# Side-chain changes in a minibinder designed against CyaY

The target is the CyaY protein of Acidithiobacillus.

Target sequence: MNPQSFAVTVESTLDDLQNRIEADAPEVECDLVDSVLTLLLPDDGQIIINRQEAAQQIWLACSDGPARFSWQGDAWQDSRTGESLKQAVGRLLSLHLGHPVSLG

Starting minibinder: SLSEEEIIEAMLEEAKNFDMEEIYYAIGKVSKIEREGREPKYYLLIQFYDKNGIAIGQALIELPESVEDGIKEIRYRLN

Here is the predicted structure of the unmutated complex.
């Protein structure tokens, strides 16, 4: 993926993710600045989702552990777990919020 | 409150989850999360870098208590 296409794809992904979280888990505070999406959970937990240009990946950091996602043409996927970015965030939100969260 | 040495120890413990031979240095950034009516929570965001300054890993950990005044960012060379 060329650098311009990567940047556009990441921006679109993070914006879409923010919109879905605001719709499906409105108790989560979202902040998207400079390609860093920060989720502040009601239990004061944090999930940070950001771009890593050198790796051509999106990285996720939370107290549950780190994750990395590569673009597979139609989704960002973690090669270690097989989860998509949306699946991973939905799972983490479900765990921390105590109710199911589907981000579509 | 946590000292610089204690933060470095936490960074080194997290480094074990990555390829220790590849890591050249790490940067730890402290943040405080405050909400009305709640005890503050403290976090350490750690980024690990190789000798060329390329980020090769990242971790976020919750700290058990506040850090000493003036500690916001710690750089530590692991080599």
């Amino acid at each position: 993926m060329n650098p311009q296409s990567f940047a556009v794809t990441v921006e679109s992904t993070l914006d879409d993710l923010q919109n879905r979280i605001e719709a499906d888990a409105p108790e989560v505070e979202c902040d998207l600045v400079d390609s860093v999406l920060t989720l502040l959970l009601p239990d004061d937990g944090q999930i940070i989702i950001n771009r890593q240009e050198a790796a051509q990946q999106i990285w996720l950091a939370c107290s549950d552990g780190p994750a990395r996602f590569s673009w597979q043409g139609d989704a960002w996927q973690d090669s270690r777990t097989g989860e998509s970015l949306k699946q991973a965030v939905g799972r983490l939100l479900s765990l921390h919020l105590g109710h199911p969260v589907s981000l579509g | 409150s946590l000292s610089e040495e204690e933060i470095i120890e936490a960074m080194l413990e997290e480094a074990k989850n990555f390829d220790m031979e590849e890591i050249y240095y790490a940067i730890g950034k402290v943040s405080k999360i405050e909400r009305e009516g709640r005890e503050p929570k403290y976090y350490l965001l750690i980024q690990f870098y190789d000798k060329n300054g390329i980020a090769i890993g990242q971790a976020l950990i919750e700290l058990p208590e506040s850090v000493e005044d003036g500690i916001k960012e710690i750089r530590y060379r692991l080599n």

All structures and binding outcomes here are computed from modelled interfaces, not measured.

## 1. I33N, R38N, E39R, L60W

In the starting binder, Ile33 rests against target Leu40, Asp44 and Gln46, and Leu60 against target Gln46, Ile48, Ala61 and Cys62. In a binder loop, Arg38 hydrogen-bonds to the target's Pro42 backbone and forms a salt bridge with its Asp44, which binder Glu39 only grazes.

If these changes were made, binding would probably be severely compromised. No reliable pose emerges. Lost packing, a lost charge pair or tryptophan's bulk could each contribute.

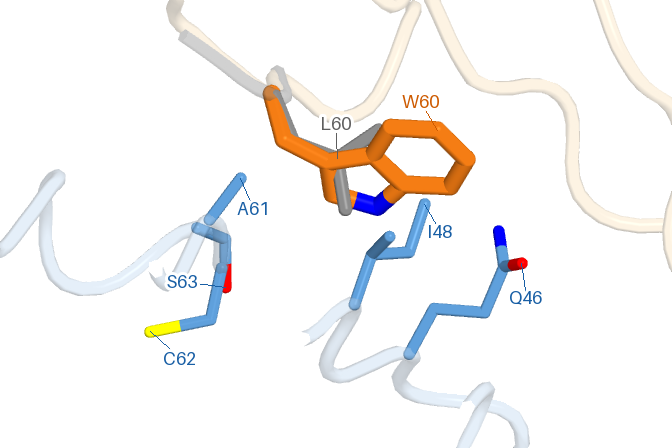
L60W overlaid on the earlier pose near target Gln46, Ile48, Ala61 and Cys62, with the old side chain gray, the new one orange and target residues blue. Each close-up shows one of several predicted models, with close polar atoms joined by dashes; the text follows the consensus of the predictions, so the two can differ.

## 2. S31V, I33E, R38I, L60P

This design again replaces binder Ile33, Arg38 and Leu60, along with Ser31, which brushes target Gln46 from strand 1.

Predicted binding holds roughly steady, and the starting sequence remains the working design. The pose, however, differs: binder Val31 meets target Ser63, Glu33 pairs with target Arg80, Ile38 touches target Thr81, and Pro60 lies against target Trp59 and Pro66. The tie therefore does not show that the original interface tolerates these changes.

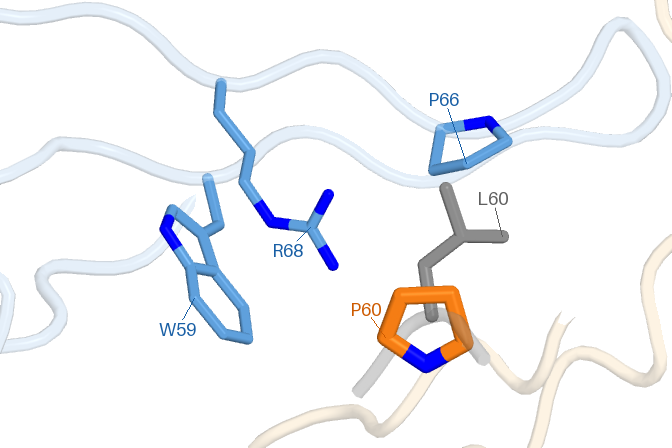
L60P near target Trp59, Pro66 and Arg68, with the old binder overlaid on the new pose.

## 3. Q58L

Binder Gln58, on strand 3, hydrogen-bonds to target Asn50 and lies against target Trp59 and Ala61.

All told, the variant is predicted to bind more strongly, and it becomes the working design. Leu58 gives up the hydrogen bond but keeps the packing, and its nonpolar side chain probably suits the indole and methyl groups better. Elsewhere, binder Gln47 gains a hydrogen bond to target Gln52, while binder Leu60 leaves target Ile48.

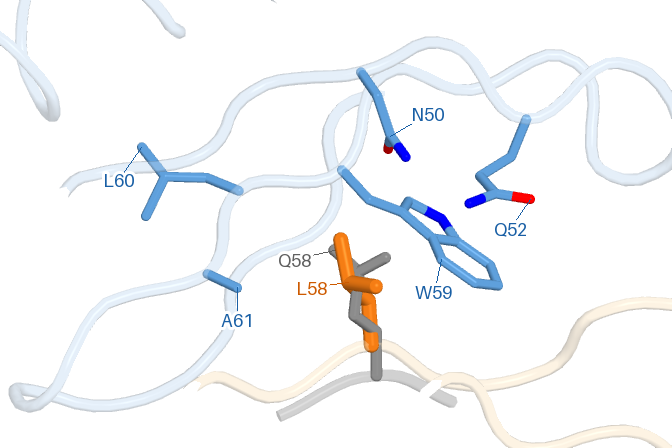
Q58L beside target Asn50, Gln52, Trp59 and Ala61.

## 4. L45W

Binder Leu45, on strand 2, only just reaches target Ile48.

The prediction places L45W below the working design. Trp45 contacts target Val36 and Ile48, and binder Leu60 regains target Ile48. However, binder Ile33 loses its packing against target Asp44 and Gln46, as does binder Arg35 against that aspartate. The large ring may make its contacts at their expense.

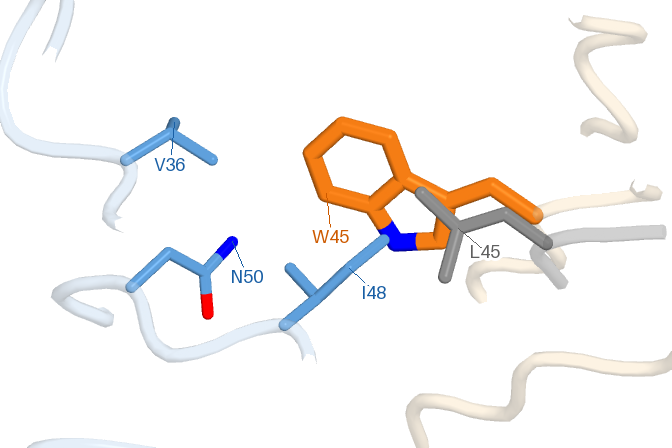
L45W beside target Val36, Ile48 and Asn50.

## 5. F18I, R35M, R38I, A55S

Binder Phe18, in helix 1, touches target Pro66, and loop residue Ala55 touches target Trp59. Binder Arg35 and Arg38 both pair with target Asp44 and hydrogen-bond to the nearby target backbone.

Together these changes greatly weaken predicted binding, leaving no dependable pose. Methionine and isoleucine cannot reproduce the arginines' polar contacts, a plausible cause that this design does not isolate.

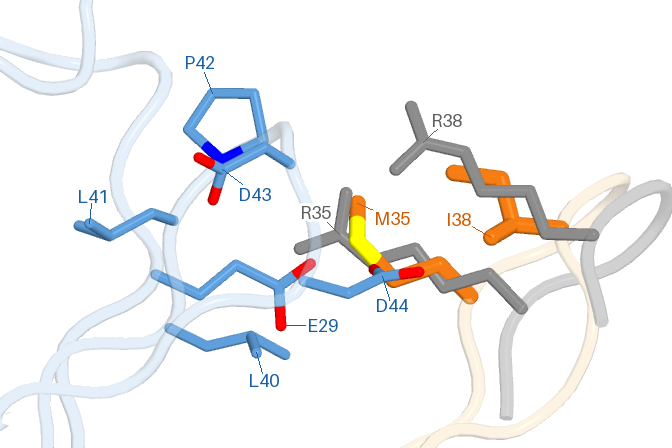
R35M and R38I overlaid on the earlier pose near target Leu41, Pro42 and Asp44.

## 6. E9Q, K16E, E39P, Y43W

Binder Tyr43, on strand 2, hydrogen-bonds to the target's Asp44 backbone and touches its Gln46. Binder Glu9 and Lys16, in helix 1, and Glu39 make no lasting target contact.

This set makes for a better predicted binder and is carried forward. Trp43 keeps the tyrosine's contacts and adds target Gly45, while the other new residues make no steady contact. The broader ring, still able to donate a hydrogen bond, may help, but so may loop stiffening by proline or the altered charges.

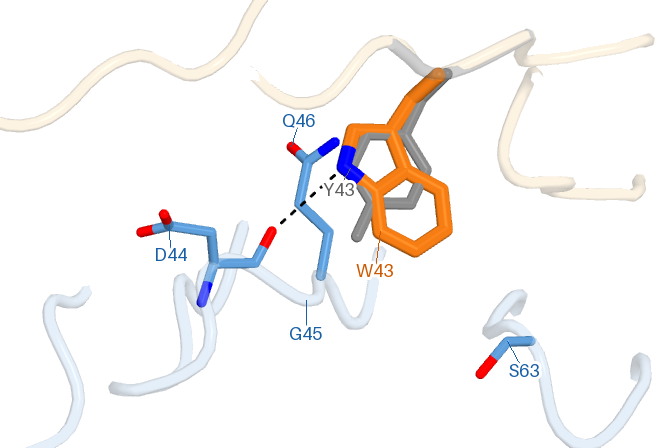
Y43W beside target Asp44, Gly45, Gln46 and Ser63.

## 7. K41L, I56V

Binder Lys41, on strand 2, hydrogen-bonds to the target's Asp43 backbone and lies against its Asp44. Binder Ile56, on strand 3, makes a backbone hydrogen bond to target Arg68.

With both changes, binding would probably be much poorer. The binder can no longer be placed with confidence. Leucine lacks lysine's charged, hydrogen-bonding tip, whereas valine can preserve a backbone bond, so K41L is the likelier cause.

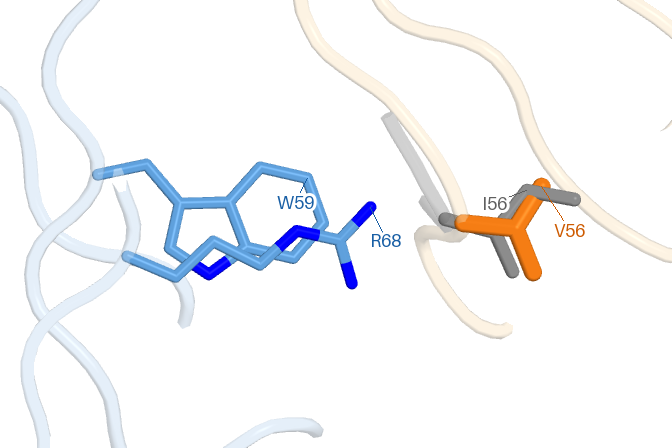
I56V beside target Trp59 and Arg68.

## 8. I56V, G57L

The same change at binder Ile56 now accompanies replacement of Gly57, which scarcely contacts target Trp59 and Arg68.

Predicted binding improves, and both changes join the working design. Val56 keeps the backbone bond, and Leu57 reaches target Pro66, plausibly adding nonpolar packing that glycine cannot supply. Valine's acceptability here also casts further suspicion on K41L in design 7.

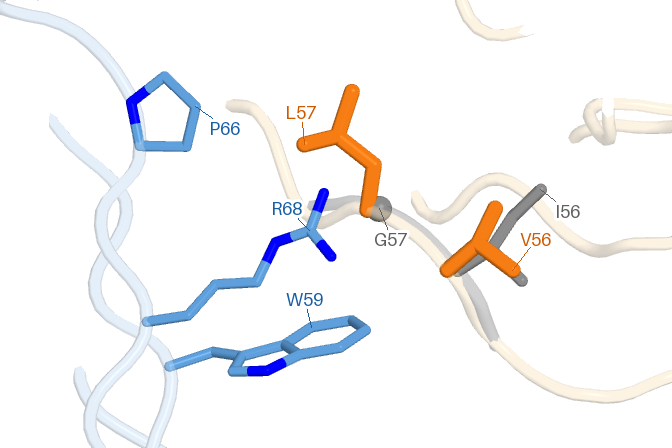
I56V and G57L beside target Trp59, Pro66 and Arg68.

## 9. R35K, W43K

Binder Arg35 now pairs with target Glu29 and Asp44, rests on target Leu40, Pro42 and Asp44, and bonds to the target's Leu41 backbone. Binder Trp43 covers target Gly45 and bonds to the target's Asp44 backbone.

Overall, this variant is expected to bind far more weakly. The lysines keep those backbone bonds, and Lys35 retains target Leu40 and the Asp44 salt bridge. The other contacts disappear, as does the bond from binder Lys41 to target Asp43. Positive charge alone seems insufficient, and the flat guanidinium and indole groups may supply needed packing.

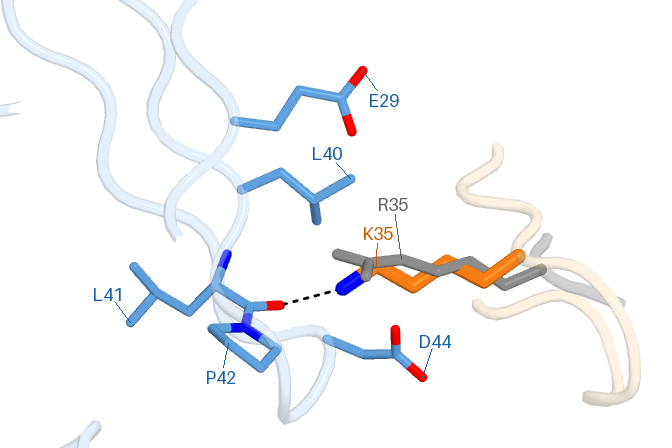
R35K beside target Glu29, Leu40, Leu41, Pro42 and Asp44.

## 10. Q47S, L57G, L58Q, I74V

In the binder, Gln47 bonds to target Gln52, Leu57 touches target Pro66, and Leu58 touches target Trp59 and Ala61. Binder Ile74, on strand 4, has no persistent target contact.

The calculation ranks this design below the working one. Ser47 loses its bond and Gly57 its packing, although Gln58 keeps its neighbours and binder Arg35 gains a bond to the target's Pro42 backbone. The decline fits designs 3 and 8 but cannot be assigned to one change.

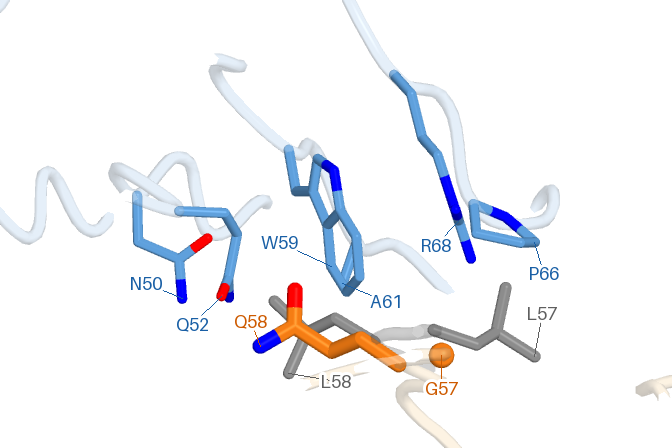
L58Q and L57G near target Trp59, Ala61, Pro66 and Arg68.

## 11. N17Y

Binder Asn17, in helix 1, makes no sustained contact with the target.

N17Y leaves predicted binding about as it is and is not kept. Tyr17 also finds no partner, presumably because it lies too far away.

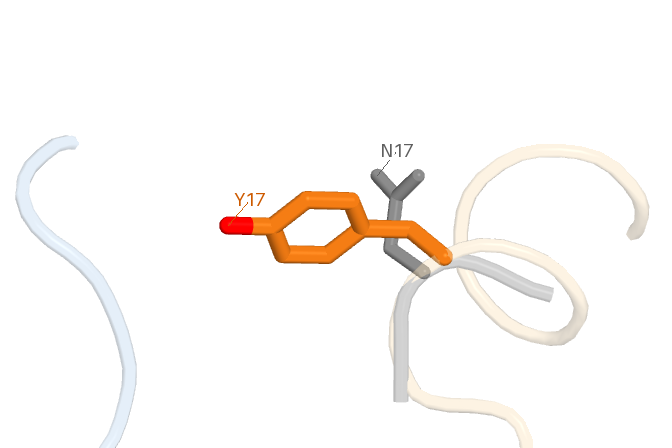
N17Y, with no target residue near enough to draw.

## 12. F18H, R35L, L45F, L60P

In the binder, Phe18 touches target Pro66, Arg35 pairs with target Glu29 and Asp44, Leu45 meets target Ile48, and Leu60 rests on target Gln46, Ala61 and Cys62.

The combination makes for a far worse predicted binder, with no trustworthy pose. Leucine cannot form salt bridges, and proline may distort strand 3, although design 2 accommodates it in another pose.

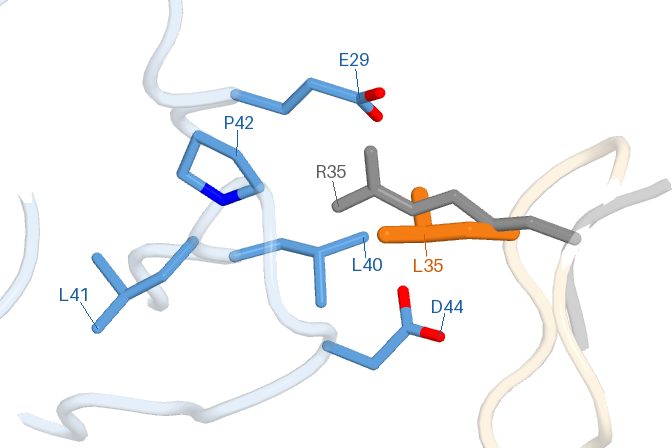
R35L overlaid on the earlier pose near target Glu29, Leu40, Pro42 and Asp44.

## 13. R35F, R38V, V56D, L57I

Binder Arg35 and Arg38 converge on target Asp44, while binder Val56 and Leu57 engage target Arg68 and Pro66, respectively.

If all were replaced this way, binding would probably suffer greatly. No well-defined pose results. As in design 5, removing both arginines is a likely factor, though the strand 3 changes may add to it.

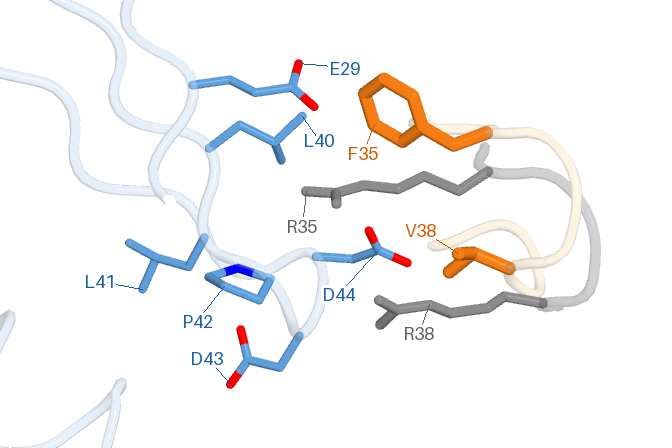
R35F and R38V overlaid on the earlier pose near target Glu29, Pro42 and Asp44.

## 14. A59S

Binder Ala59, on strand 3, only skims target Ala61.

Computed binding stays about level, and the working design is unchanged. Binder Arg35 gains a bond to the target's Pro42 backbone, but Ser59 remains marginal, suggesting that its hydroxyl adds little.

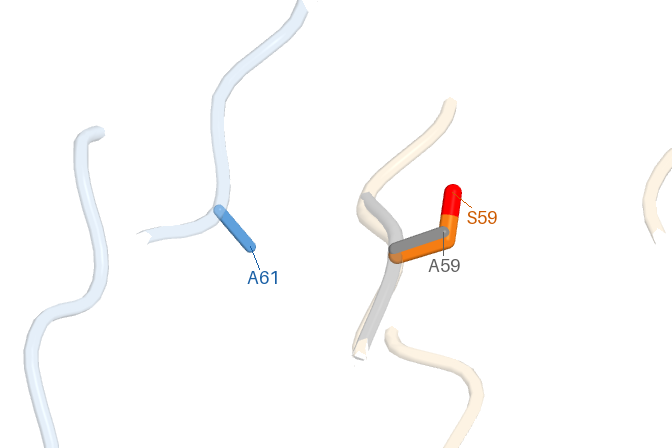
A59S beside target Ala61.

## 15. V56Q, L60I

Binder Val56 makes its backbone bond to target Arg68, and binder Leu60 sits against target Gln46, Ala61 and Cys62.

On balance, the variant is predicted to bind more weakly. Both new residues keep the same partners, so the contacts do not explain the decline.

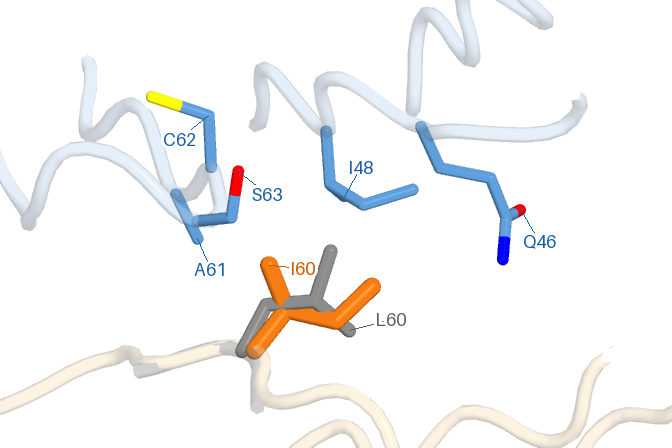
L60I beside target Gln46, Ile48, Ala61 and Cys62.

## 16. A59S, E65A

The change at binder Ala59, near target Ala61, returns with replacement of binder Glu65, a loop residue without steady target contact.

The prediction places this pair above the working design, and both are kept. Neither residue gains a contact to explain it. Since A59S alone is neutral, E65A appears responsible, alone or with Ser59, perhaps by easing repulsion from the acidic target.

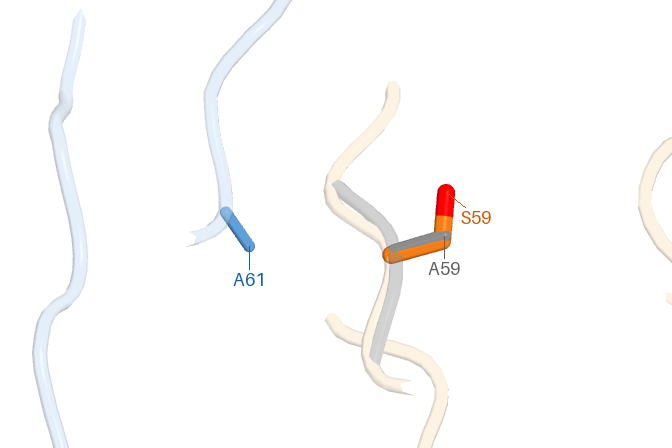
A59S next to target Ala61.

## What the predictions favor

Design 16 is the best overall, with predicted binding far better than the start and a confidently modelled interface. It carries E9Q, K16E, E39P, Y43W, I56V, G57L, Q58L, A59S and E65A.

Final sequence: SLSEEEIIQAMLEEAENFDMEEIYYAIGKVSKIEREGRPPKYWLLIQFYDKNGIAVLLSLIELPASVEDGIKEIRYRLN

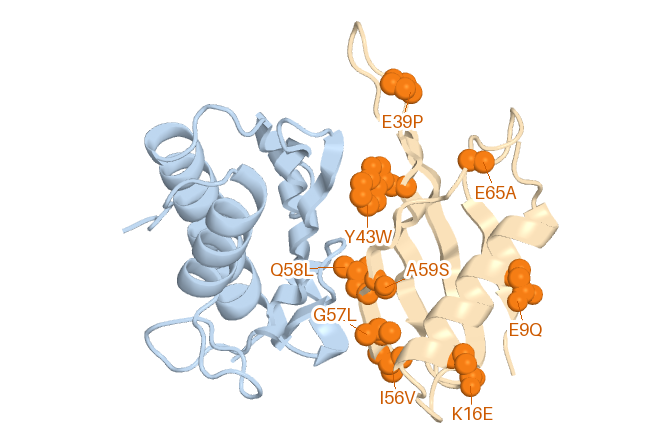
The final complex, with the target pale blue, the binder pale orange and side chains that differ from the start as orange spheres.

Around target Leu40 to Gln46, the predictions favor positively charged hydrogen-bond donors: binder Arg35, Arg38 and Lys41 engage target Asp44 and the neighbouring backbone. Binder Ile33 and Trp43 add aliphatic and aromatic packing alongside them.

Across target Trp59, Ala61, Cys62 and Pro66, they favor nonpolar side chains, supplied by binder Phe18, Ala55, Leu57, Leu58 and Leu60. Of these, only Leu58 is supported by a single change. Hydrogen bonds from binder Ser31, Gln47 and the Val56 backbone reach target Gln46, Gln52 and Arg68, respectively.

The predictions disfavor tryptophan in place of binder Leu45. On the evidence of combined changes, they also argue against nonpolar replacements for the binder's basic cluster in this pose, lysines at both 35 and 43, and V56Q paired with L60I.